The binder covered a shallow surface of thioredoxin from the Taeniidae tapeworms, formed by the loops around the active site and the helices beside them. This surface combined an exposed tryptophan, nonpolar side chains, open stretches of backbone and a few charged groups.

Target sequence: MSGEPSTTAVRHVDAEGLKRVLGDNRLVVINFCAPWCGPCRLLAPKVEQLAKQHQDIIFVKVDIDECEEVSAQYNVSALPTLIAVRNGHIVGRVVGASEADLQQMVNANRDQC

Starting binder, a 68-residue miniprotein: GGEEEEEERARRNFRRQKRFFRRVVEREGIRSEEEAFRRFVRNSKLEPSDEEPIRILREVLREIFRER

Structure prediction before any mutation:
Amino acid sequence: MSGEPSTTAVRHVDAEGLKRVLGDNRLVVINFCAPWCGPCRLLAPKVEQLAKQHQDIIFVKVDIDECEEVSAQYNVSALPTLIAVRNGHIVGRVVGASEADLQQMVNANRDQC
Amino acid sequence: GGEEEEEERARRNFRRQKRFFRRVVEREGIRSEEEAFRRFVRNSKLEPSDEEPIRILREVLREIFRER
């Protein structure tokens, strides 16, 4: 049983959960990370902030140790790597813990109302 | 106590890092430890002041390339 807080807006998914999420019509932002990755921990509060601000966007995290095939499929070669996907297409990629790049990727790809 | 748990966590994290980077080295066909180091420093956006992450990366890569 996981002991993680139930208040996080970013959902930890495995490969099956990711496949399910990617079937949605909303923009999906995948945060590829690992517990041993310091920069991943530094970026996590910004990712959570964006998830709470953009409830029309699905934010998930994938632990690359748990999901090696998925990380290879997306050519993840550094952590963190964040990938935006819409309708089965990669529409953005941020490599490294850059809050500014992440914000820009989200702004560029979100629905505009 | 707490020191033993931290050491066990550090060893586990080291093994996981090695597993990740080994797969990247193999997937990308990186042939030398120094090429791998340069690429991973750049990709991870590590700066010279990131002494501990750099030290760990060096140790991880040394082990990966020793096993080849």

All structures and all effects on binding described here came from computation rather than experiment.

At the start, the binder's first helix supplied most of the interface. Its N13, R16 and Q17 lay against target W36, and its F20 sat among target W36, I64, V76, S77 and L79. Binder R19 and R23 formed salt bridges with target E68, V24 rested on target S77, and R27 hydrogen-bonded to the backbone of target V76. From a loop, binder K45 reached the backbone of target V95 and the carboxylate of target D101. Each step altered the current lead, meaning the best design so far, and was judged against it.

Once R23A, R27D and E28Q were made in step 1, the predicted interaction was undermined. Alanine could not reach target E68, and aspartate could not donate the hydrogen bond to the V76 backbone, while position 28 still only grazed target S77. Either lost arginine could have been responsible.

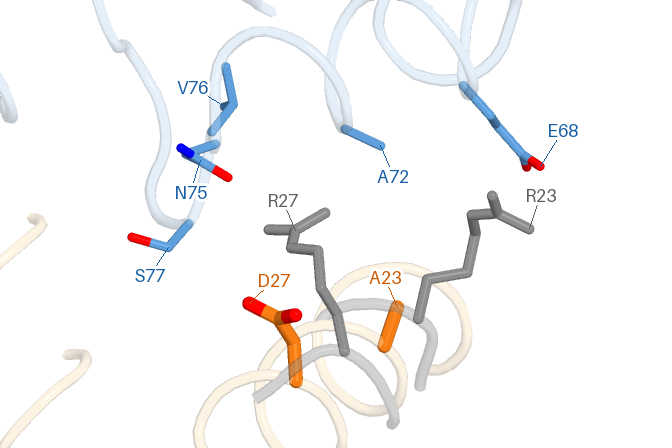
R27D and R23A near target E68 and V76, with old side chains gray, new ones orange and target residues blue. Throughout, dashed lines are the polar contacts of just the one model drawn; the text follows the consensus of the predictions, so the two can differ.

In step 2, Q17R and V24H sharply weakened predicted binding. The variant could not be placed reliably, so its contacts were unknown. Larger side chains may have crowded target W36 and S77, where glutamine and valine had fitted.

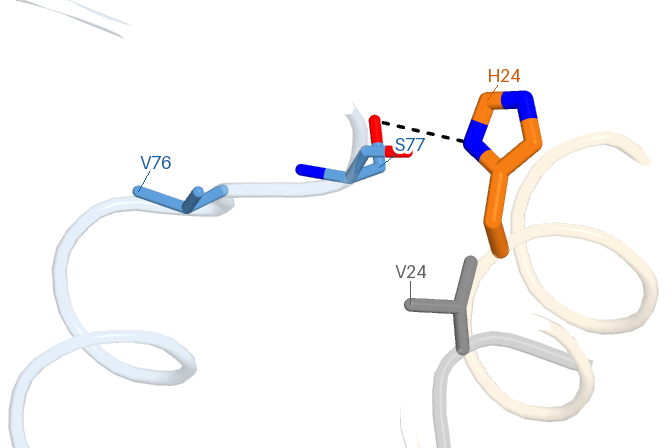
V24H beside target V76 and S77.

Step 3, combining N13L, V24T and E28S, was a large setback in modelled binding. Again no trustworthy complex emerged. Threonine is about the size of valine, so any harm from position 24 more likely came from polarity than bulk, although the other substitutions clouded that reading.

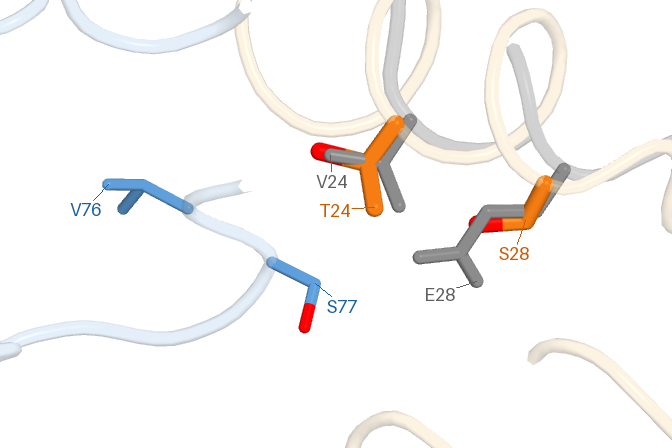
V24T and E28S near target V76 and S77.

For R16Y and R19H in step 4, the forecast was weaker binding. Tyrosine kept the packing against target W36 and D65, but the short, mostly neutral histidine lost the salt bridge to target E68. Binder F20 also slipped away from target V76. The missing charge pair was a plausible cause.

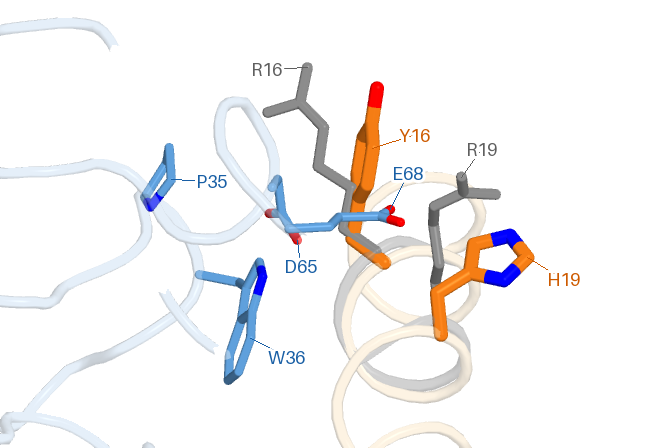
R16Y and R19H with target W36, D65 and E68.

Given R16E and R27M in step 5, expected binding dropped. E16 left target W36 and put a negative charge near target D65, which probably repelled it. M27 merely brushed target N75 and V76, with no backbone hydrogen bond, and binder F20 again lost touch with V76.

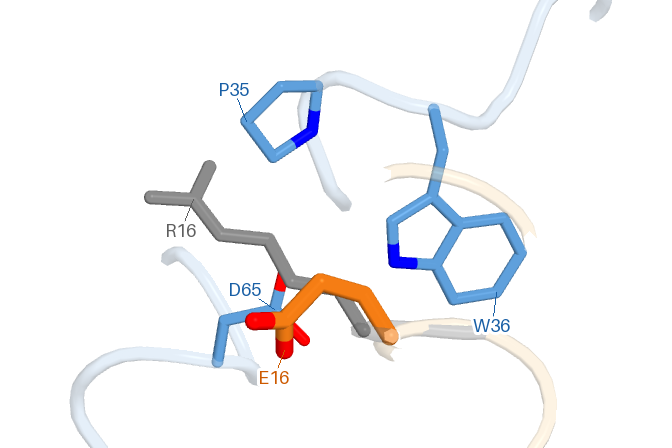
R16E beside target W36 and D65.

With R16E, R23W and N43Q in step 6, the modelled interaction was severely undermined, and no dependable binding mode remained. Two arginines facing the acidic target D65 and E68 had gone, which may have spoiled the charge match. Binder N43 had been only a marginal contact.

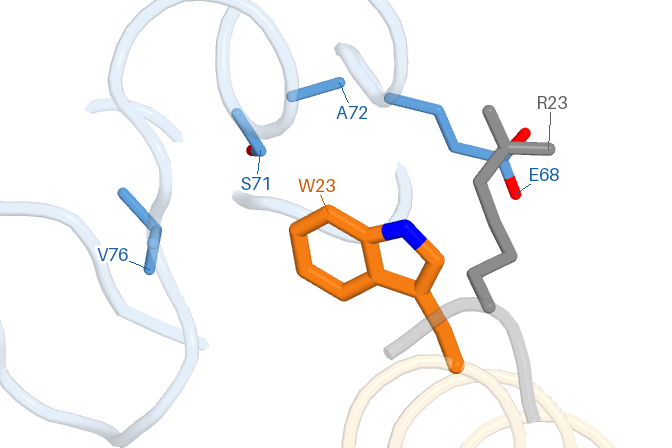
R23W near target E68, S71, A72 and V76.

F20D, V24Y and F40M, in step 7, greatly weakened predicted binding. The complex was too uncertain to read. Aspartate in the largely nonpolar site of F20 would be costly to strip of water, though the bulky tyrosine facing target S77 was also suspect. Binder F40 had only skimmed S77.

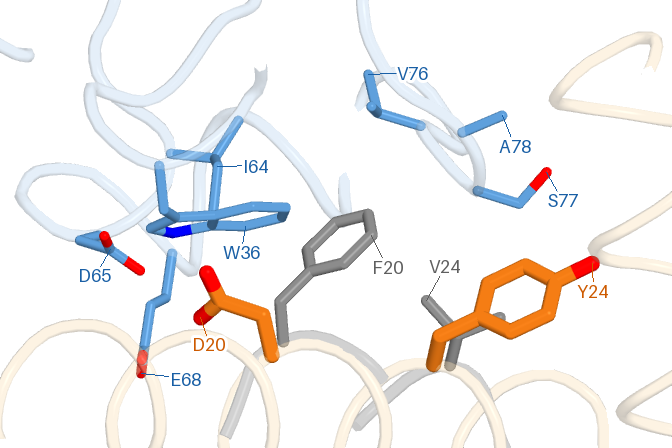
F20D and V24Y, laid onto the earlier design's pose, with target W36, I64, V76 and S77.

In step 8, N13D and K45R were a predicted improvement, and both entered the current lead. D13 lay against target W36 as asparagine had. R45 kept the links to the target V95 backbone and D101, and added packing against target G96 and S98. Arginine's broad, flat end probably suited this loop, but the two substitutions were not separated.

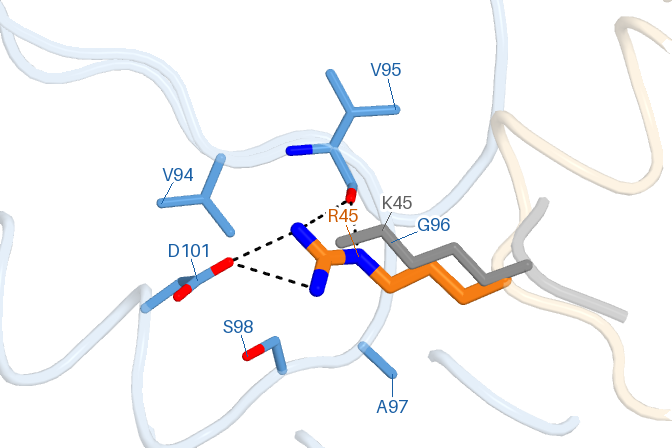
K45R among target V95, G96, S98 and D101.

The prediction for step 9, with R16I, F20L and R27W, was much weaker binding. No credible placement was found. In the current lead, F20 touched target A78 as well as its original neighbors, and leucine may have been too small to fill that site. The arginine contacts at 16 and 27 were altered too.

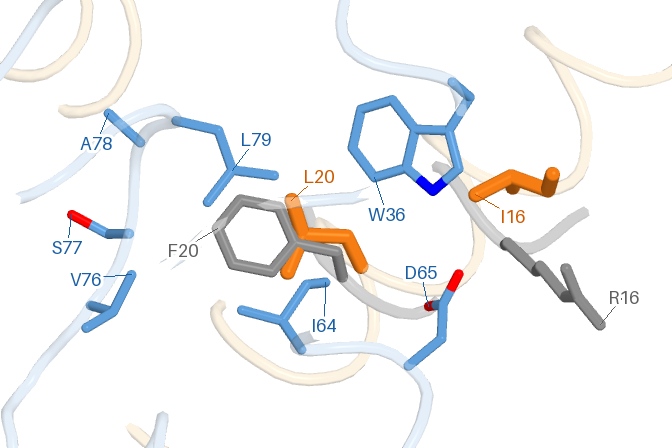
F20L and R16I with target W36, I64, D65 and L79.

Computed binding fell steeply with R19F, R23Y and E28F in step 10. The rings found partners in target E68, A72 and S77, respectively, but both salt bridges to E68 vanished. Binder R27 shifted its hydrogen bonding from target V76 to A72 and N75, and F20 also left V76. Aromatic packing apparently could not replace charge pairing here.

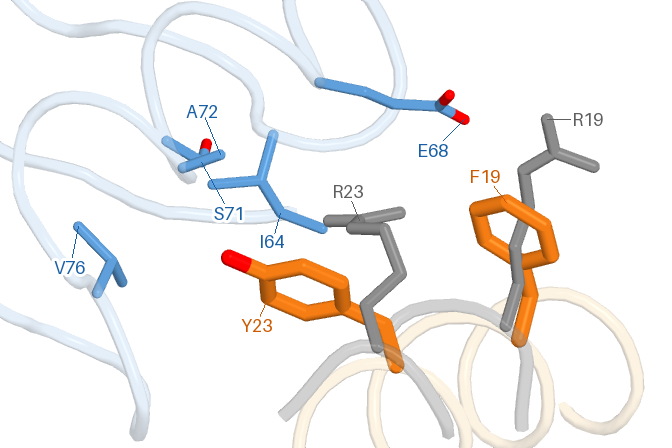
R23Y and R19F near target E68 and A72.

After D13E and R19H in step 11, the predicted interaction was weaker. E13 still lay against target W36. H19 now hydrogen-bonded to target E68, but the salt bridge was gone. Together with step 4, this suggested that position 19 needed arginine's charge and reach.

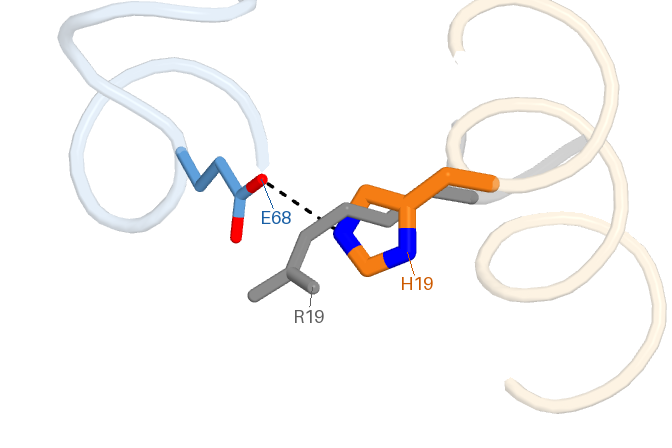
R19H facing target E68.

In step 12, Q17E, N43D and P53D strengthened modelled binding and were carried forward. E17 stayed against target W36, D43 made only glancing contacts, and D53 came just within reach of target G38 and P39. Elsewhere, binder F21 met target W36 and binder L46 met target P39, while R27 left target N75. The gain may have come from a slight resettling over the active-site region.

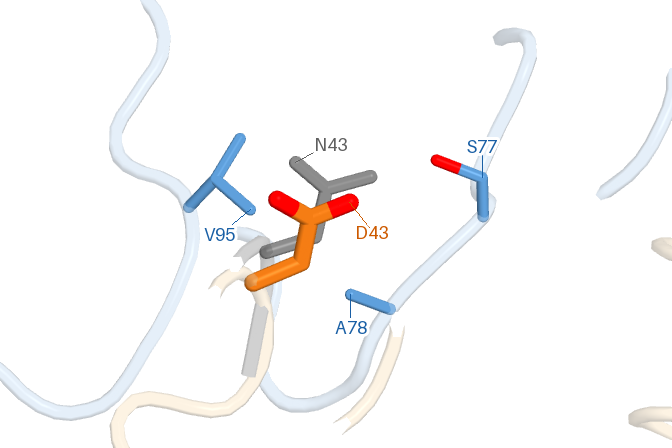
N43D near target S77, A78 and V95.

Step 13, E17D with D53E, was a major loss in predicted binding, leaving the binder's position unresolved. Both substitutions conserved charge and changed length by a single carbon. Aspartate may have been too short to lie along target W36, and it favors helices less than glutamate, but the earlier contacts did not settle the cause.

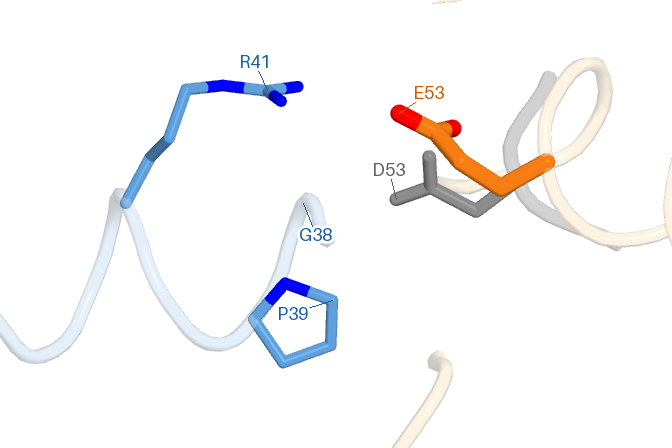
D53E, laid onto the earlier design's pose, near target G38, P39 and R41.

S44T, R45E and L46A, in step 14, were expected to weaken binding. None of the new residues held a lasting contact. E45 gave up the whole attachment to target V95, G96, S98 and D101, plausibly because D101 would repel it, and A46 no longer reached target P39.

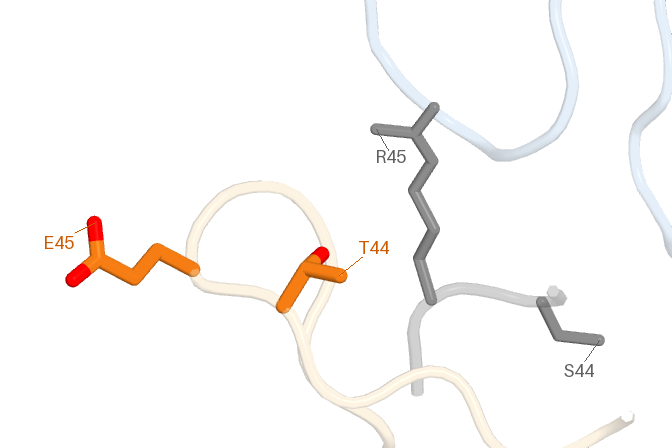
R45E and S44T, with the old binder laid onto the new pose and no target residue close enough to draw.

Given F21H and R27L in step 15, predicted binding rose, and the pair joined the current lead. H21 remained against target W36, whereas L27 lost the hydrogen bond to target V76, and binder R45 lost its own to target V95. In exchange, binder E28 hydrogen-bonded to target S77, binder S44 paired backbones with target A97, and binder D53 formed a salt bridge with target R41. These indirect gains seemingly outweighed the losses, so R27 was dispensable in this setting.

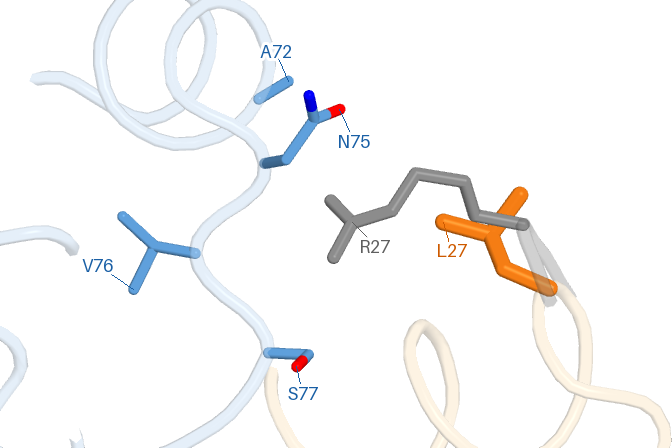
R27L near target N75, V76 and S77.

Once E17D, R23F and V24L were made in step 16, the computed interaction was badly undermined, with no convincing arrangement of the two proteins. R23 had by then been only grazing target E68. Suspicion therefore fell more on the shortened side chain by target W36, shared with step 13, and the enlarged one by target S77.

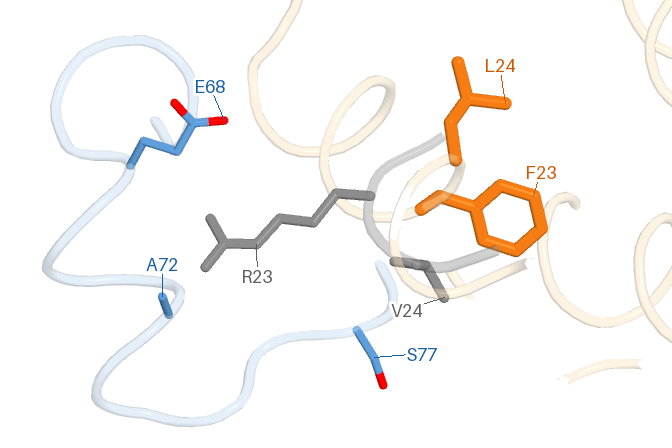
R23F and V24L, laid onto the earlier design's pose, with target E68, A72 and S77.

In step 17, R23Q, R45M and L46R weakened predicted binding. The loop residues traded roles: M45 lay on target P39, while R46 engaged target V95, G96, S98 and D101. Binder S44 gained a hydrogen bond to the target L79 backbone, but Q23 had no stable partner and binder E28 released target S77. With so much preserved, the contacts did not clearly explain the decline.

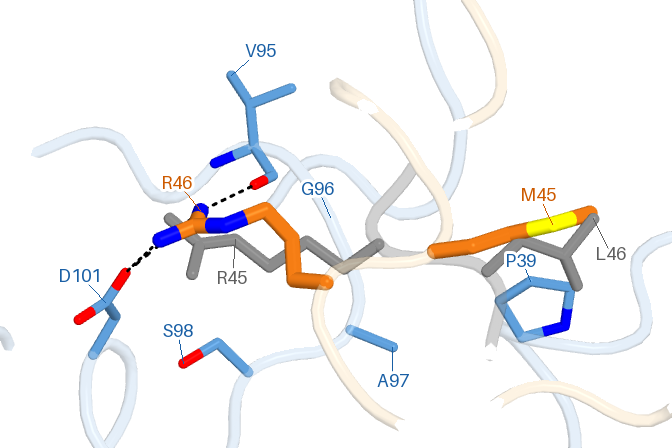
L46R and R45M, with the old binder laid onto the new pose, near target P39, V95 and D101.

Step 18, with G1S, L27R and D50M, was an improvement in modelled binding and became the current lead. S1 stayed clear of the target, and R27 restored the hydrogen bond to the V76 backbone. Where aspartate had scarcely reached target L42, methionine spread across target G38, P39 and L42, a nonpolar patch that probably suited it better. Binder R23 settled against target E68 and binder S44 bonded to the target L79 backbone, although E28 lost target S77. No single substitution could be credited.

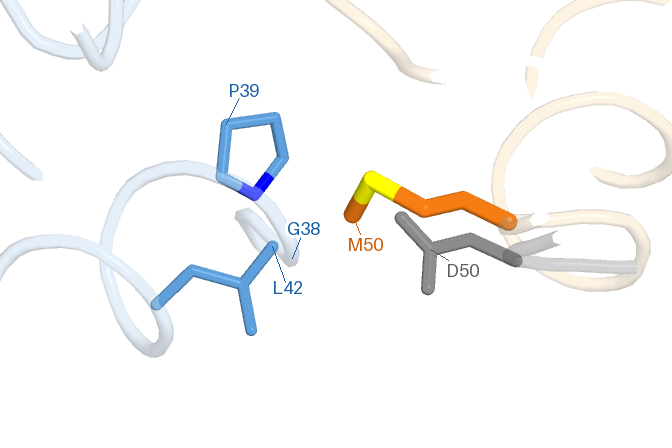
D50M against target G38, P39 and L42.

For D13Q, R19T and F20L in step 19, the forecast was far weaker binding, and the model offered no reliable complex. Threonine could not sustain the salt bridge with target E68, and leucine again replaced the central ring. Either seemed likelier to matter than the change beside target W36.

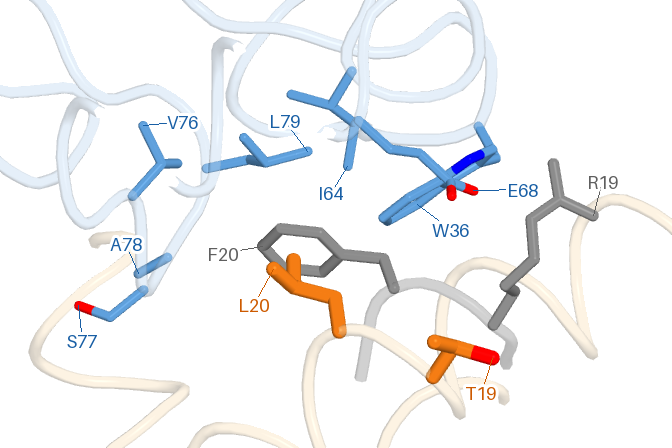
F20L and R19T with target W36, I64, E68 and L79.

The best design overall came from step 18. It had a confidently modelled interface and was predicted to bind far better than the start, carrying G1S, N13D, Q17E, F21H, N43D, K45R, D50M and P53D.

Its sequence: SGEEEEEERARRDFRREKRFHRRVVEREGIRSEEEAFRRFVRDSRLEPSMEEDIRILREVLREIFRER

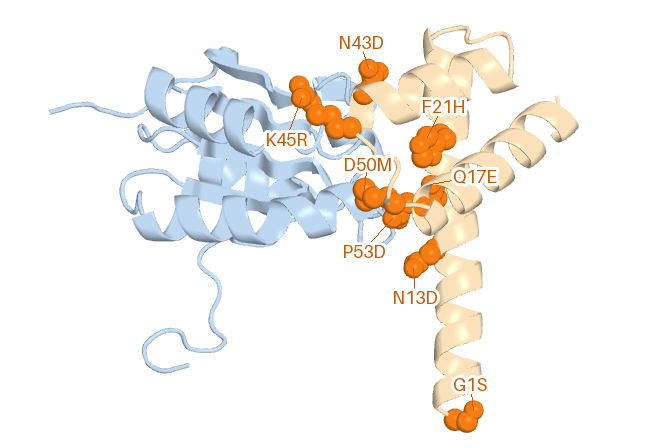
The final complex, with the target pale blue, the binder pale orange and side chains that differ from the start as orange spheres.

Since substitutions always came in groups, the preferences at single positions remained inferences. On the binder's first helix, the predictions favored phenylalanine at 20 in the site between target W36, I64, V76 and L79, valine at 24 against target S77, and D13, E17 and H21 around target W36. They favored arginines at 16, 19 and 23 facing target D65 and E68, while an arginine at 27 offered an optional hydrogen bond to the V76 backbone.

Further along, the favored design used binder D43 and S44 to hydrogen-bond with the backbone of target G96, A97 and L79. It placed arginine at 45 toward target D101, nonpolar side chains at 46 and 50 over target P39 and L42, and aspartate at 53 toward target R41. The predictions argued against acids at binder positions 16, 20 and 45, aspartate at 17, a smaller side chain at 20, larger or more polar ones at 24, and trading the salt bridges with target E68 for aromatic packing.